Redesigning a nanobody against a HigB family toxin

Exposed aliphatic and aromatic side chains lie among polar and charged ones at this site, so a binder must cover greasy surface without stranding groups that need water or a partner. The target is a type II toxin-antitoxin system HigB family toxin from Cyanophyceae, and the binder is a nanobody. All structures and outcomes here are predictions, and real binding could differ.

Target sequence: MHLISICNLREDAAKYPDLKKEIEDWHITVKKAEWQNLEDVRKISRDAEAVGNFTVFNIKGNDYPLIVGINYETKEVHYKYLLTYAEYNK

Starting nanobody: QVQLQESGGGLVMTGGSLRLSCAVSGRLFFLYDIAWFRQAPGKEREFVSGMRVRDGTTYSADSVKDRFTISRDKTKNTVYLQMNSLKPEDTAVYYCAAKLFVPESPIDDPSGMHYWGQGTQVTVSS

Backbone model:
């Protein structure tokens, strides 16, 4: 799969020093993946959820929800949002 | 998967108050915008009030903004609609709905909602 907006994801993740490795590992997973549907995604990322046209990945457990759009036909993953549970609890 | 359960509906006199609850099941409650819609018989479903759970920002329709207050309890994963100064025109089935927090989908558009509750009846008598 080809990750679109990786520069924006890296910029957003840079706020959290403990997140850099997990984001780069996730990017490697996406680059190697040949996902055709959500079932294929969940074989690698068991906790992945579809919500409307989005897919939510859970980075470092539930600490950093990562929201993407997946086009299975073009094999593209579009980064949308990186959230944090810590901001919710403040 | 998110499941929504409304409660707190009922019969109340004009000028009375009710508090509706929307219990949200599932992980990551903070990912969602939660909104209340209502539908009177023979009318289209209309936006009442909504909240971005992540930061607590609230939105209300002009017709209710002075009478209805939306709030949350983060420990119970619950959104509340406090309805004061109720009028017969407020009689409807009230639905809570949820969508993923993204800017492409406004909180007041029912077609953008990903999950719906079953509804709770509110009846305001004269």
């Amino acid at each position: 799969m080809h990750l679109i907006s990786i520069c924006n994801l890296r910029e957003d993740a840079a706020k959290y020093p403990d997140l850099k490795k997990e984001i780069e590992d996730w990017h490697i997973t996406v680059k190697k993946a040949e996902w055709q549907n959500l079932e294929d995604v969940r074989k690698i990322s068991r906790d992945a959820e579809a919500v409307g046209n989005f897919t939510v990945f859970n980075i470092k457990g539930n600490d950093y929800p990562l929201i993407v759009g997946i086009n299975y036909e073009t094999k593209e993953v579009h980064y949308k949002y990186l959230l944090t549970y810590a901001e919710y609890n403040k | 998967q998110v499941q929504l359960q409304e409660s707190g509906g009922g019969l109340v006199m004009t000028g009375g108050s009710l508090r509706l609850s929307c219990a949200v099941s599932g992980r990551l409650f903070f990912l969602y915008d939660i909104a209340w819609f209502r539908q009177a018989p023979g009318k289209e479903r209309e936006f009442v009030s909504g909240m971005r759970v992540r930061d607590g920002t609230t939105y209300s329709a002009d017709s209710v903004k002075d009478r209805f207050t939306i709030s949350r309890d983060k420990t119970k994963n619950t959104v509340y609609l406090q309805m004061n100064s109720l009028k017969p025109e407020d009689t409807a089935v009230y639905y809570c709905a949820a969508k993923l927090f993204v800017p492409e989908s406004p909180i007041d558009d029912p077609s953008g909602m990903h999950y719906w509750g079953q509804g709770t009846q509110v009846t305001v008598s004269s």

Numbering is sequential along each chain. Mutations are always in the binder, and each mutant is built on and compared with the best design so far.

Q: In CDR1, L31 rests against target P65. What does L31→I do?

A: The modelled interface improves, and the mutation is kept. I31 reaches target V56 and L83 as well as P65, while binder R27 meets target N62. The differently branched side chain probably fits this nonpolar patch better.

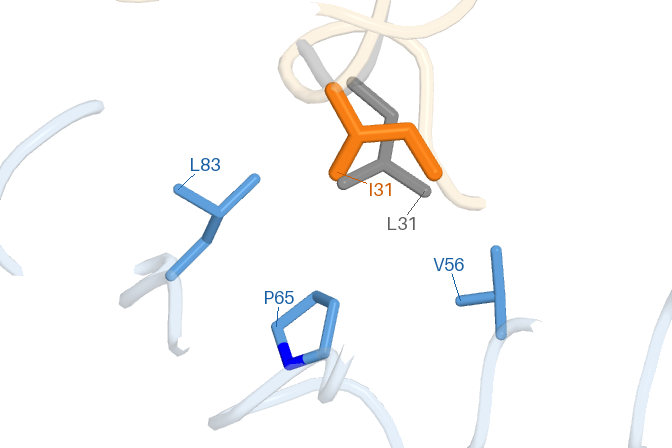
L31→I beside target V56, P65 and L83, with the old side chain gray, the new one orange and target residues blue. Dashes in these pictures mark polar contacts in a single prediction; the discussion ignores those that don't recur across predictions.

Q: F30 touches target P65, T84, Y85 and Y88, and Y115 in CDR3 touches target V51. What follows from F30→A with Y115→M?

A: Predicted binding is weaker. A30 retains only the tyrosines, M115 stays on V51, and binder R27 and L28 leave target N62. Lost CDR1 packing may matter, but neither mutation can be blamed individually.

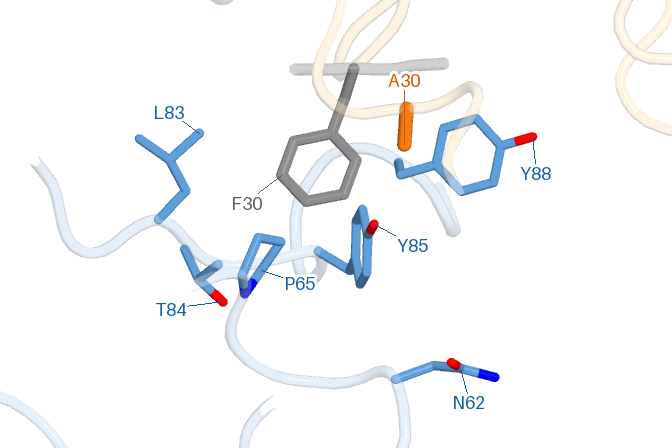
F30→A near target P65, T84, Y85 and Y88.

Q: With Y115 still against target V51, how does Y115→P fare?

A: It is predicted to be deleterious. P115 makes no steady contact, and binder H114 also loses V51. Proline's constrained backbone may disturb this end of CDR3.

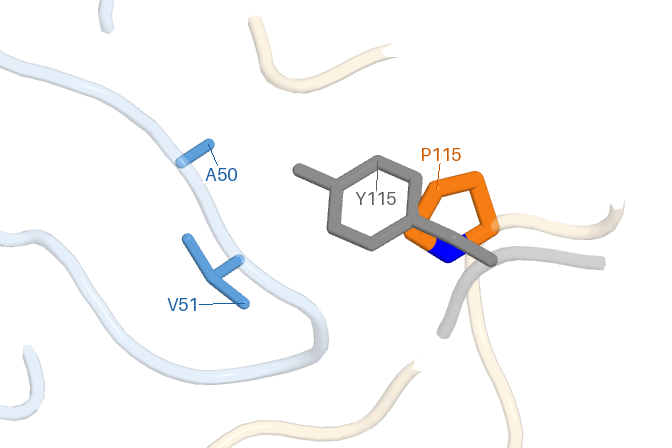
Y115→P near target A50 and V51.

Q: F30 covers target P65, T84, Y85 and Y88; R54 touches target L83; L100 meets target V51, F54, V56 and I67; and P103 touches target Y81. What about F30→A, R54→K, L100→M and P103→S together?

A: Predicted affinity rises, and all four are carried forward. A30 keeps the tyrosines, K54 adds Y81, M100 holds V51, F54 and I67, and S103 grazes F54. Binder R27 gains a salt bridge to target E49 and a backbone hydrogen bond to target Y85. A resettled CDR1 may explain the gain, though no single mutation earns the credit.

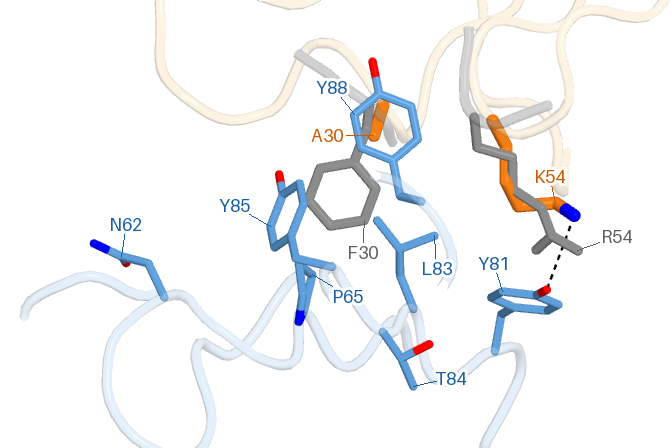
F30→A and R54→K near target P65, Y81, L83, Y85 and Y88.

Q: Besides its links to target E49 and Y85, R27 packs against and hydrogen-bonds to target N62. How does R27→N turn out?

A: The modelled interface deteriorates sharply, leaving no reliable binding geometry. Asparagine is short and neutral, and probably cannot span the same polar partners.

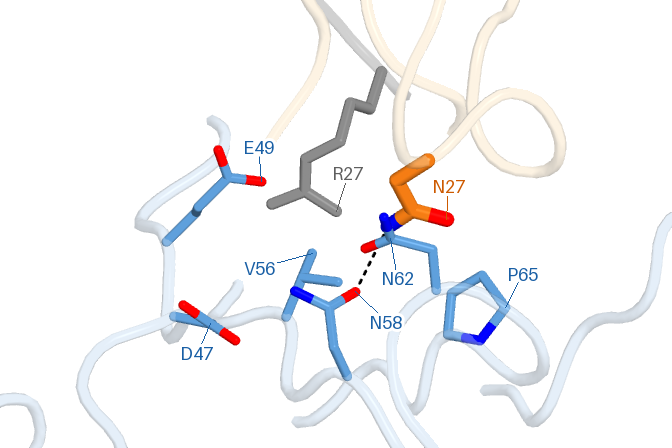
R27→N near target E49, N58 and N62.

Q: R27 engages target E49, N62 and Y85, F29 brushes target Y88, K54 touches target Y81 and L83, and Y115 touches target V51. What comes of R27→S, F29→S, K54→Y and Y115→G?

A: Predicted affinity falls steeply, and the binder cannot be placed with confidence. Shortening residue 27 is a plausible cause, given the asparagine result, but the other mutations may contribute.

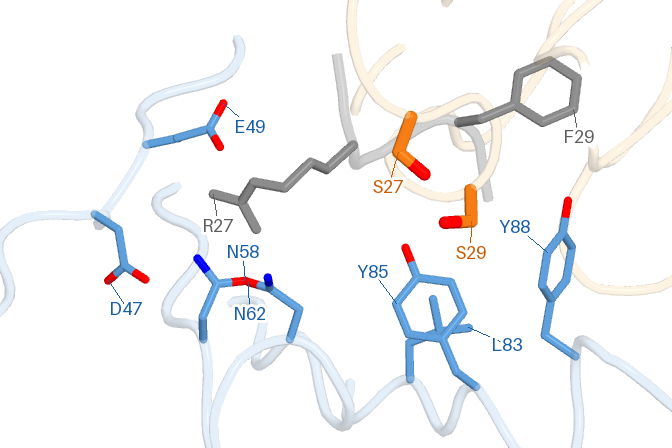
R27→S and F29→S, overlaid on the earlier design's pose, near target E49, N62 and Y88.

Q: What happens when Y115→S replaces the ring that lies against target V51?

A: The mutation is predicted to be neutral and is not kept. S115 has no steady contact, so the ring seems dispensable. This suggests that proline's trouble lay in its backbone.

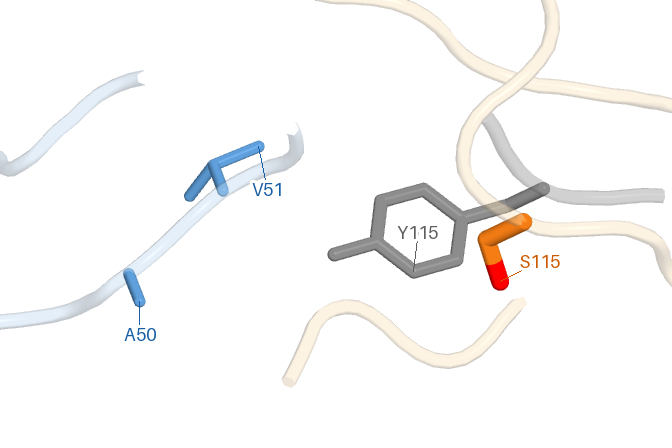
Y115→S near target A50 and V51.

Q: L28 touches target E49, V56 and P65; M100 and V102 share target F54 and I67; M100 and Y115 meet target V51; and V102 reaches target Y81. What do L28→K, M100→E, V102→L and Y115→M do?

A: This mutant is predicted to bind far more weakly, with no trustworthy arrangement. Placing charges against nonpolar surface at 28 and 100 is probably costly, although neither is tested alone.

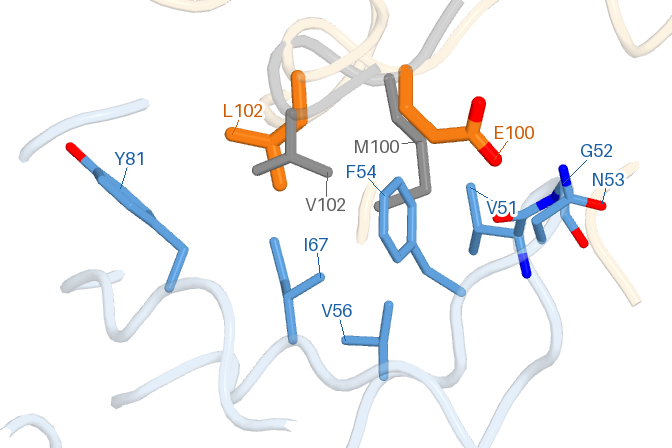
M100→E and V102→L near target V51, F54, I67 and Y81.

Q: Y32 lies against target V51, and S103 skims target F54. What is the effect of Y32→R with S103→I?

A: Predicted binding is much weaker, and the complex is too uncertain to interpret. Arginine may suit the valine poorly, or isoleucine may crowd the loop.

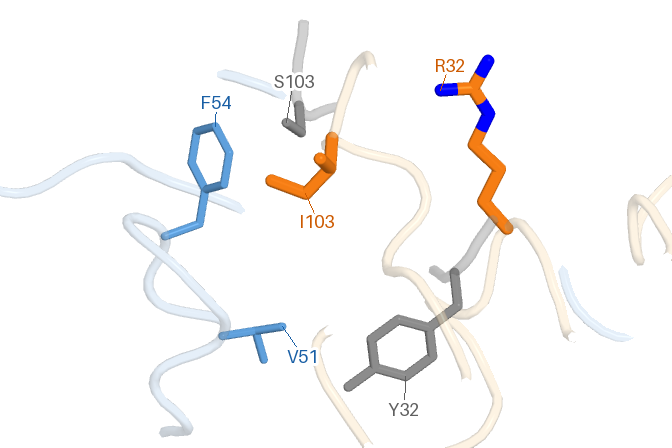
S103→I and Y32→R near target V51 and F54.

Q: R27 links to target E49, N62 and Y85, while K54 in CDR2 touches target Y81 and L83. How do R27→H and K54→L fare?

A: The pair is predicted to be beneficial and joins the best design so far. H27 gives up the salt bridge but hydrogen-bonds to target N58, retaining its N62 contact and backbone bond to Y85. L54 rests on Y81. A positive charge at 27 therefore seems unnecessary, though either mutation could supply the gain.

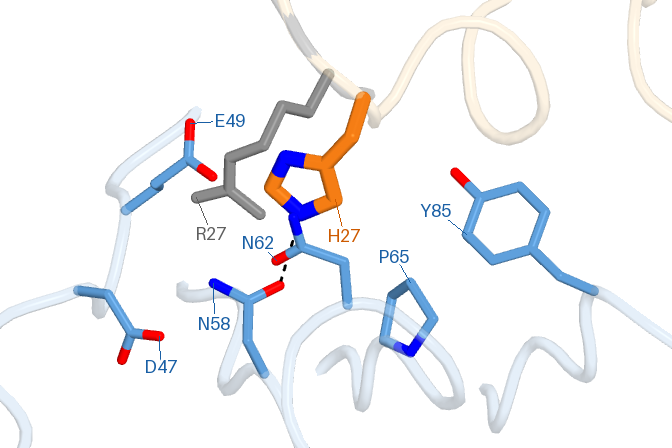
R27→H near target E49, N58, N62 and Y85.

Q: Y115 now hydrogen-bonds to the backbone of target A50 as well as touching V51. What does Y115→M do alone?

A: Predicted binding is stronger, so M115 stays. It only grazes V51 and lacks the hydrogen bond, so the contacts do not explain the gain.

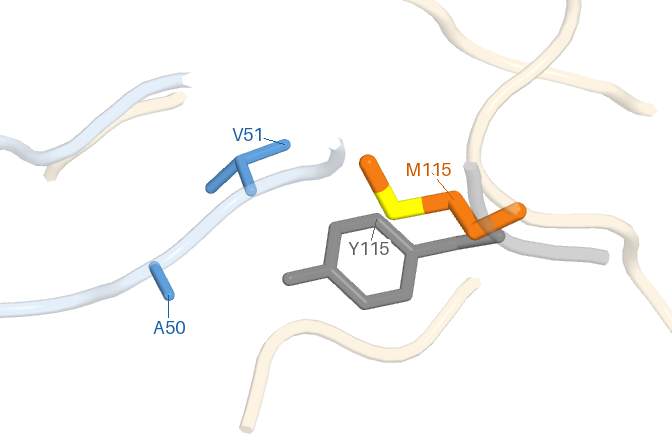
Y115→M near target A50 and V51.

Q: D108 in CDR3 has no steady contact with the target. What about D108→E?

A: Predicted affinity is essentially unchanged, and D108 remains. E108 also finds no partner, consistent with a conservative swap away from the interface.

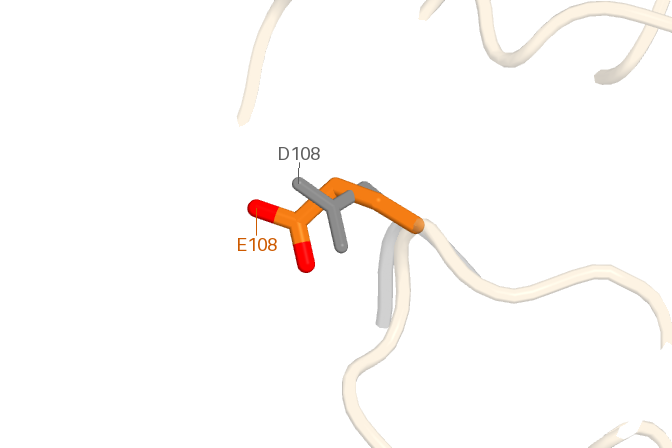
D108→E, with no target residue close enough to draw.

Q: I31 now sits against target I67 and L83. What follows from I31→N?

A: The mutation is predicted to be strongly deleterious. N31 keeps only I67, and binder H27 loses its hydrogen bond to target N62. An amide probably pays for leaving water without finding a partner in this hydrophobic patch.

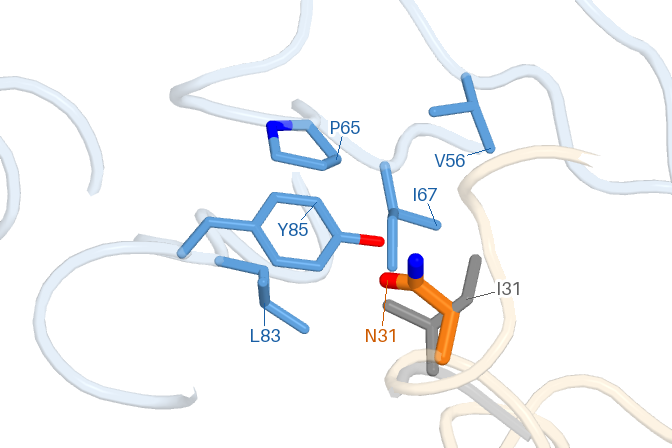
I31→N near target P65, I67 and L83.

Q: Y32 touches target V51, while T57 has no lasting target contact. How does Y32→L with T57→S turn out?

A: Predicted affinity drops greatly, and no dependable complex emerges. Both mutants that replace Y32 fare badly, hinting that its ring matters, but each carries a second mutation.

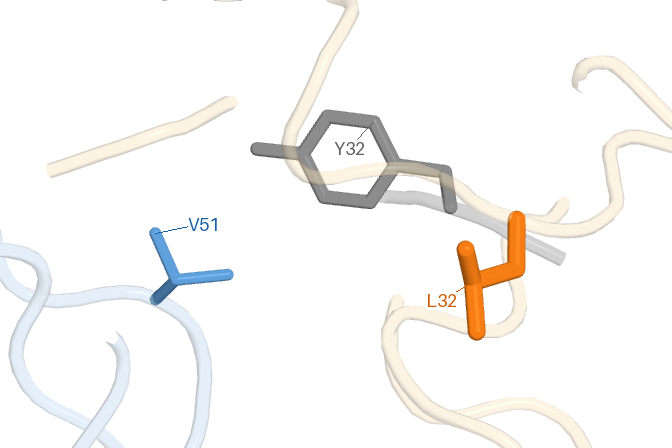
Y32→L beside target V51.

Q: V102 now lies against target F54 and K80. What does V102→P do?

A: The modelled interface deteriorates markedly. P102 moves onto target Y81 and L83, with a backbone hydrogen bond to Y81, while binder H27 loses target N62 and Y85. Proline may reshape CDR3 and shift the binder, costing more than the new contacts repay.

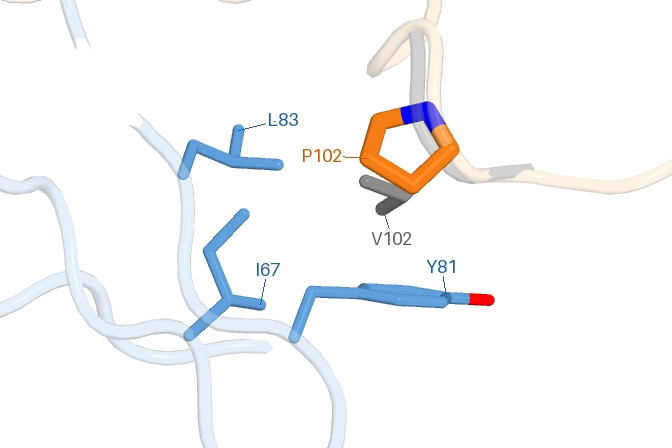
V102→P near target I67, Y81 and L83, with the old binder overlaid on the new pose.

Q: L54 rests on target Y81. What comes of L54→Y?

A: The mutant is predicted to bind much more weakly. Y54 lies against target L83 and Y88 instead, while binder V102 loses target K80 and binder S103 loses target F54. The bulky ring may not fit where leucine does, displacing CDR3.

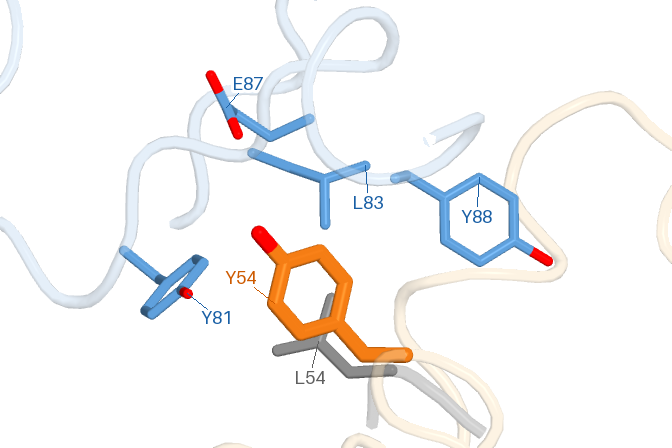
L54→Y near target Y81, L83 and Y88.

Q: With V102 against target F54 and K80, what is the effect of V102→R?

A: Predicted binding is far weaker, with no credible placement of the binder. A long, positive side chain probably fits poorly here and may be repelled by K80.

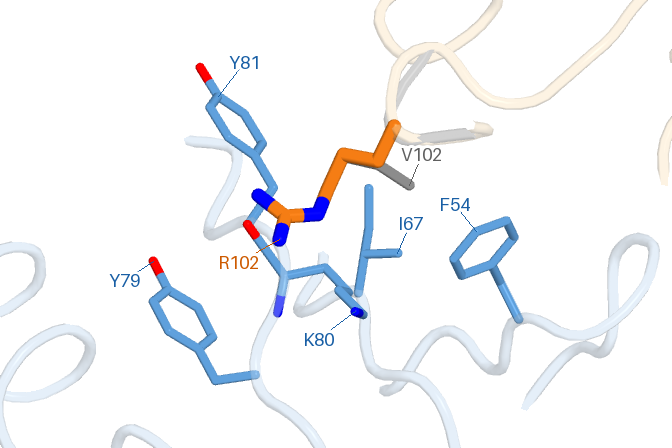
V102→R, overlaid on the earlier design's pose, near target F54, I67 and K80.

Q: L28 covers target V56 and P65. How does L28→M fare?

A: Predicted affinity falls. M28 keeps both partners and adds target E49, while binder A30 loses target L83. Branched leucine may seat CDR1 better than flexible methionine, though the contacts leave this uncertain.

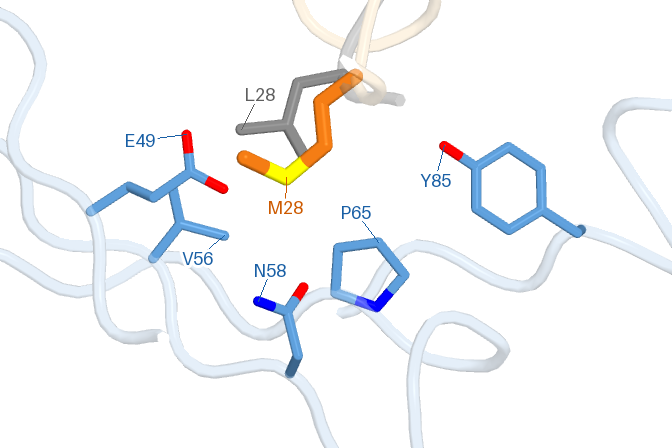
L28→M near target E49, V56 and P65.

Q: F101 lies against target Y81. What happens with F101→Y?

A: The modelled interface deteriorates severely. Y101 moves to target L83, and binder H27 trades target N62 and Y85 for a backbone hydrogen bond to target E49. Accommodating the added hydroxyl apparently shifts the binder, much as proline at 102 does.

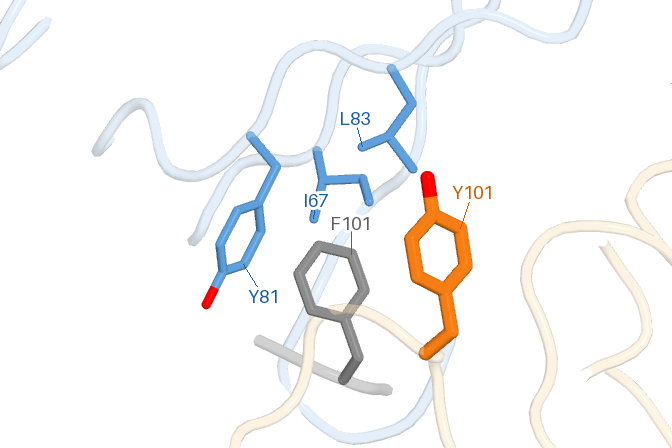
F101→Y near target I67, Y81 and L83.

The best design overall carries R27→H, F30→A, L31→I, R54→L, L100→M, P103→S and Y115→M. It is predicted to bind far more tightly than the start, with a confidently modelled interface.

Final nanobody: QVQLQESGGGLVMTGGSLRLSCAVSGHLFAIYDIAWFRQAPGKEREFVSGMRVLDGTTYSADSVKDRFTISRDKTKNTVYLQMNSLKPEDTAVYYCAAKMFVSESPIDDPSGMHMWGQGTQVTVSS

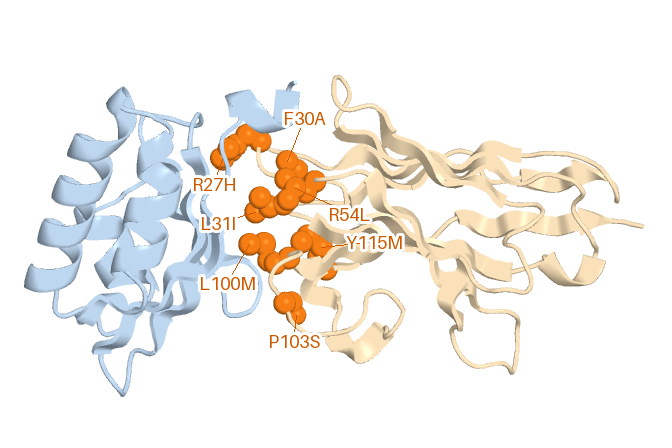
The whole final complex, with the target pale blue, the binder pale orange and side chains that differ from the start as orange spheres.

For this target, the predictions favor a hydrophobic core with a polar anchor. In CDR1, L28 covers target V56 and P65, I31 covers target I67 and L83, and Y32 meets target V51. In CDR3, M100 spans target V51, F54 and I67, F101 rests on target Y81, and compact V102 meets target F54 and K80. Binder L54 also covers target Y81, while the unmutated K74 and H114 hold target Y88 and V51 respectively. The anchor at binder position 27 suits histidine or arginine, able to reach target N62 while the backbone bonds to target Y85. Methionine is preferred at 115, for unclear reasons.

The predictions argue against asparagine at binder positions 27 or 31, methionine at 28, tyrosine at 54 or 101, arginine at 102, and proline at 102 or 115. Less certainly, they discourage charges at 28 and 100 and replacing Y32.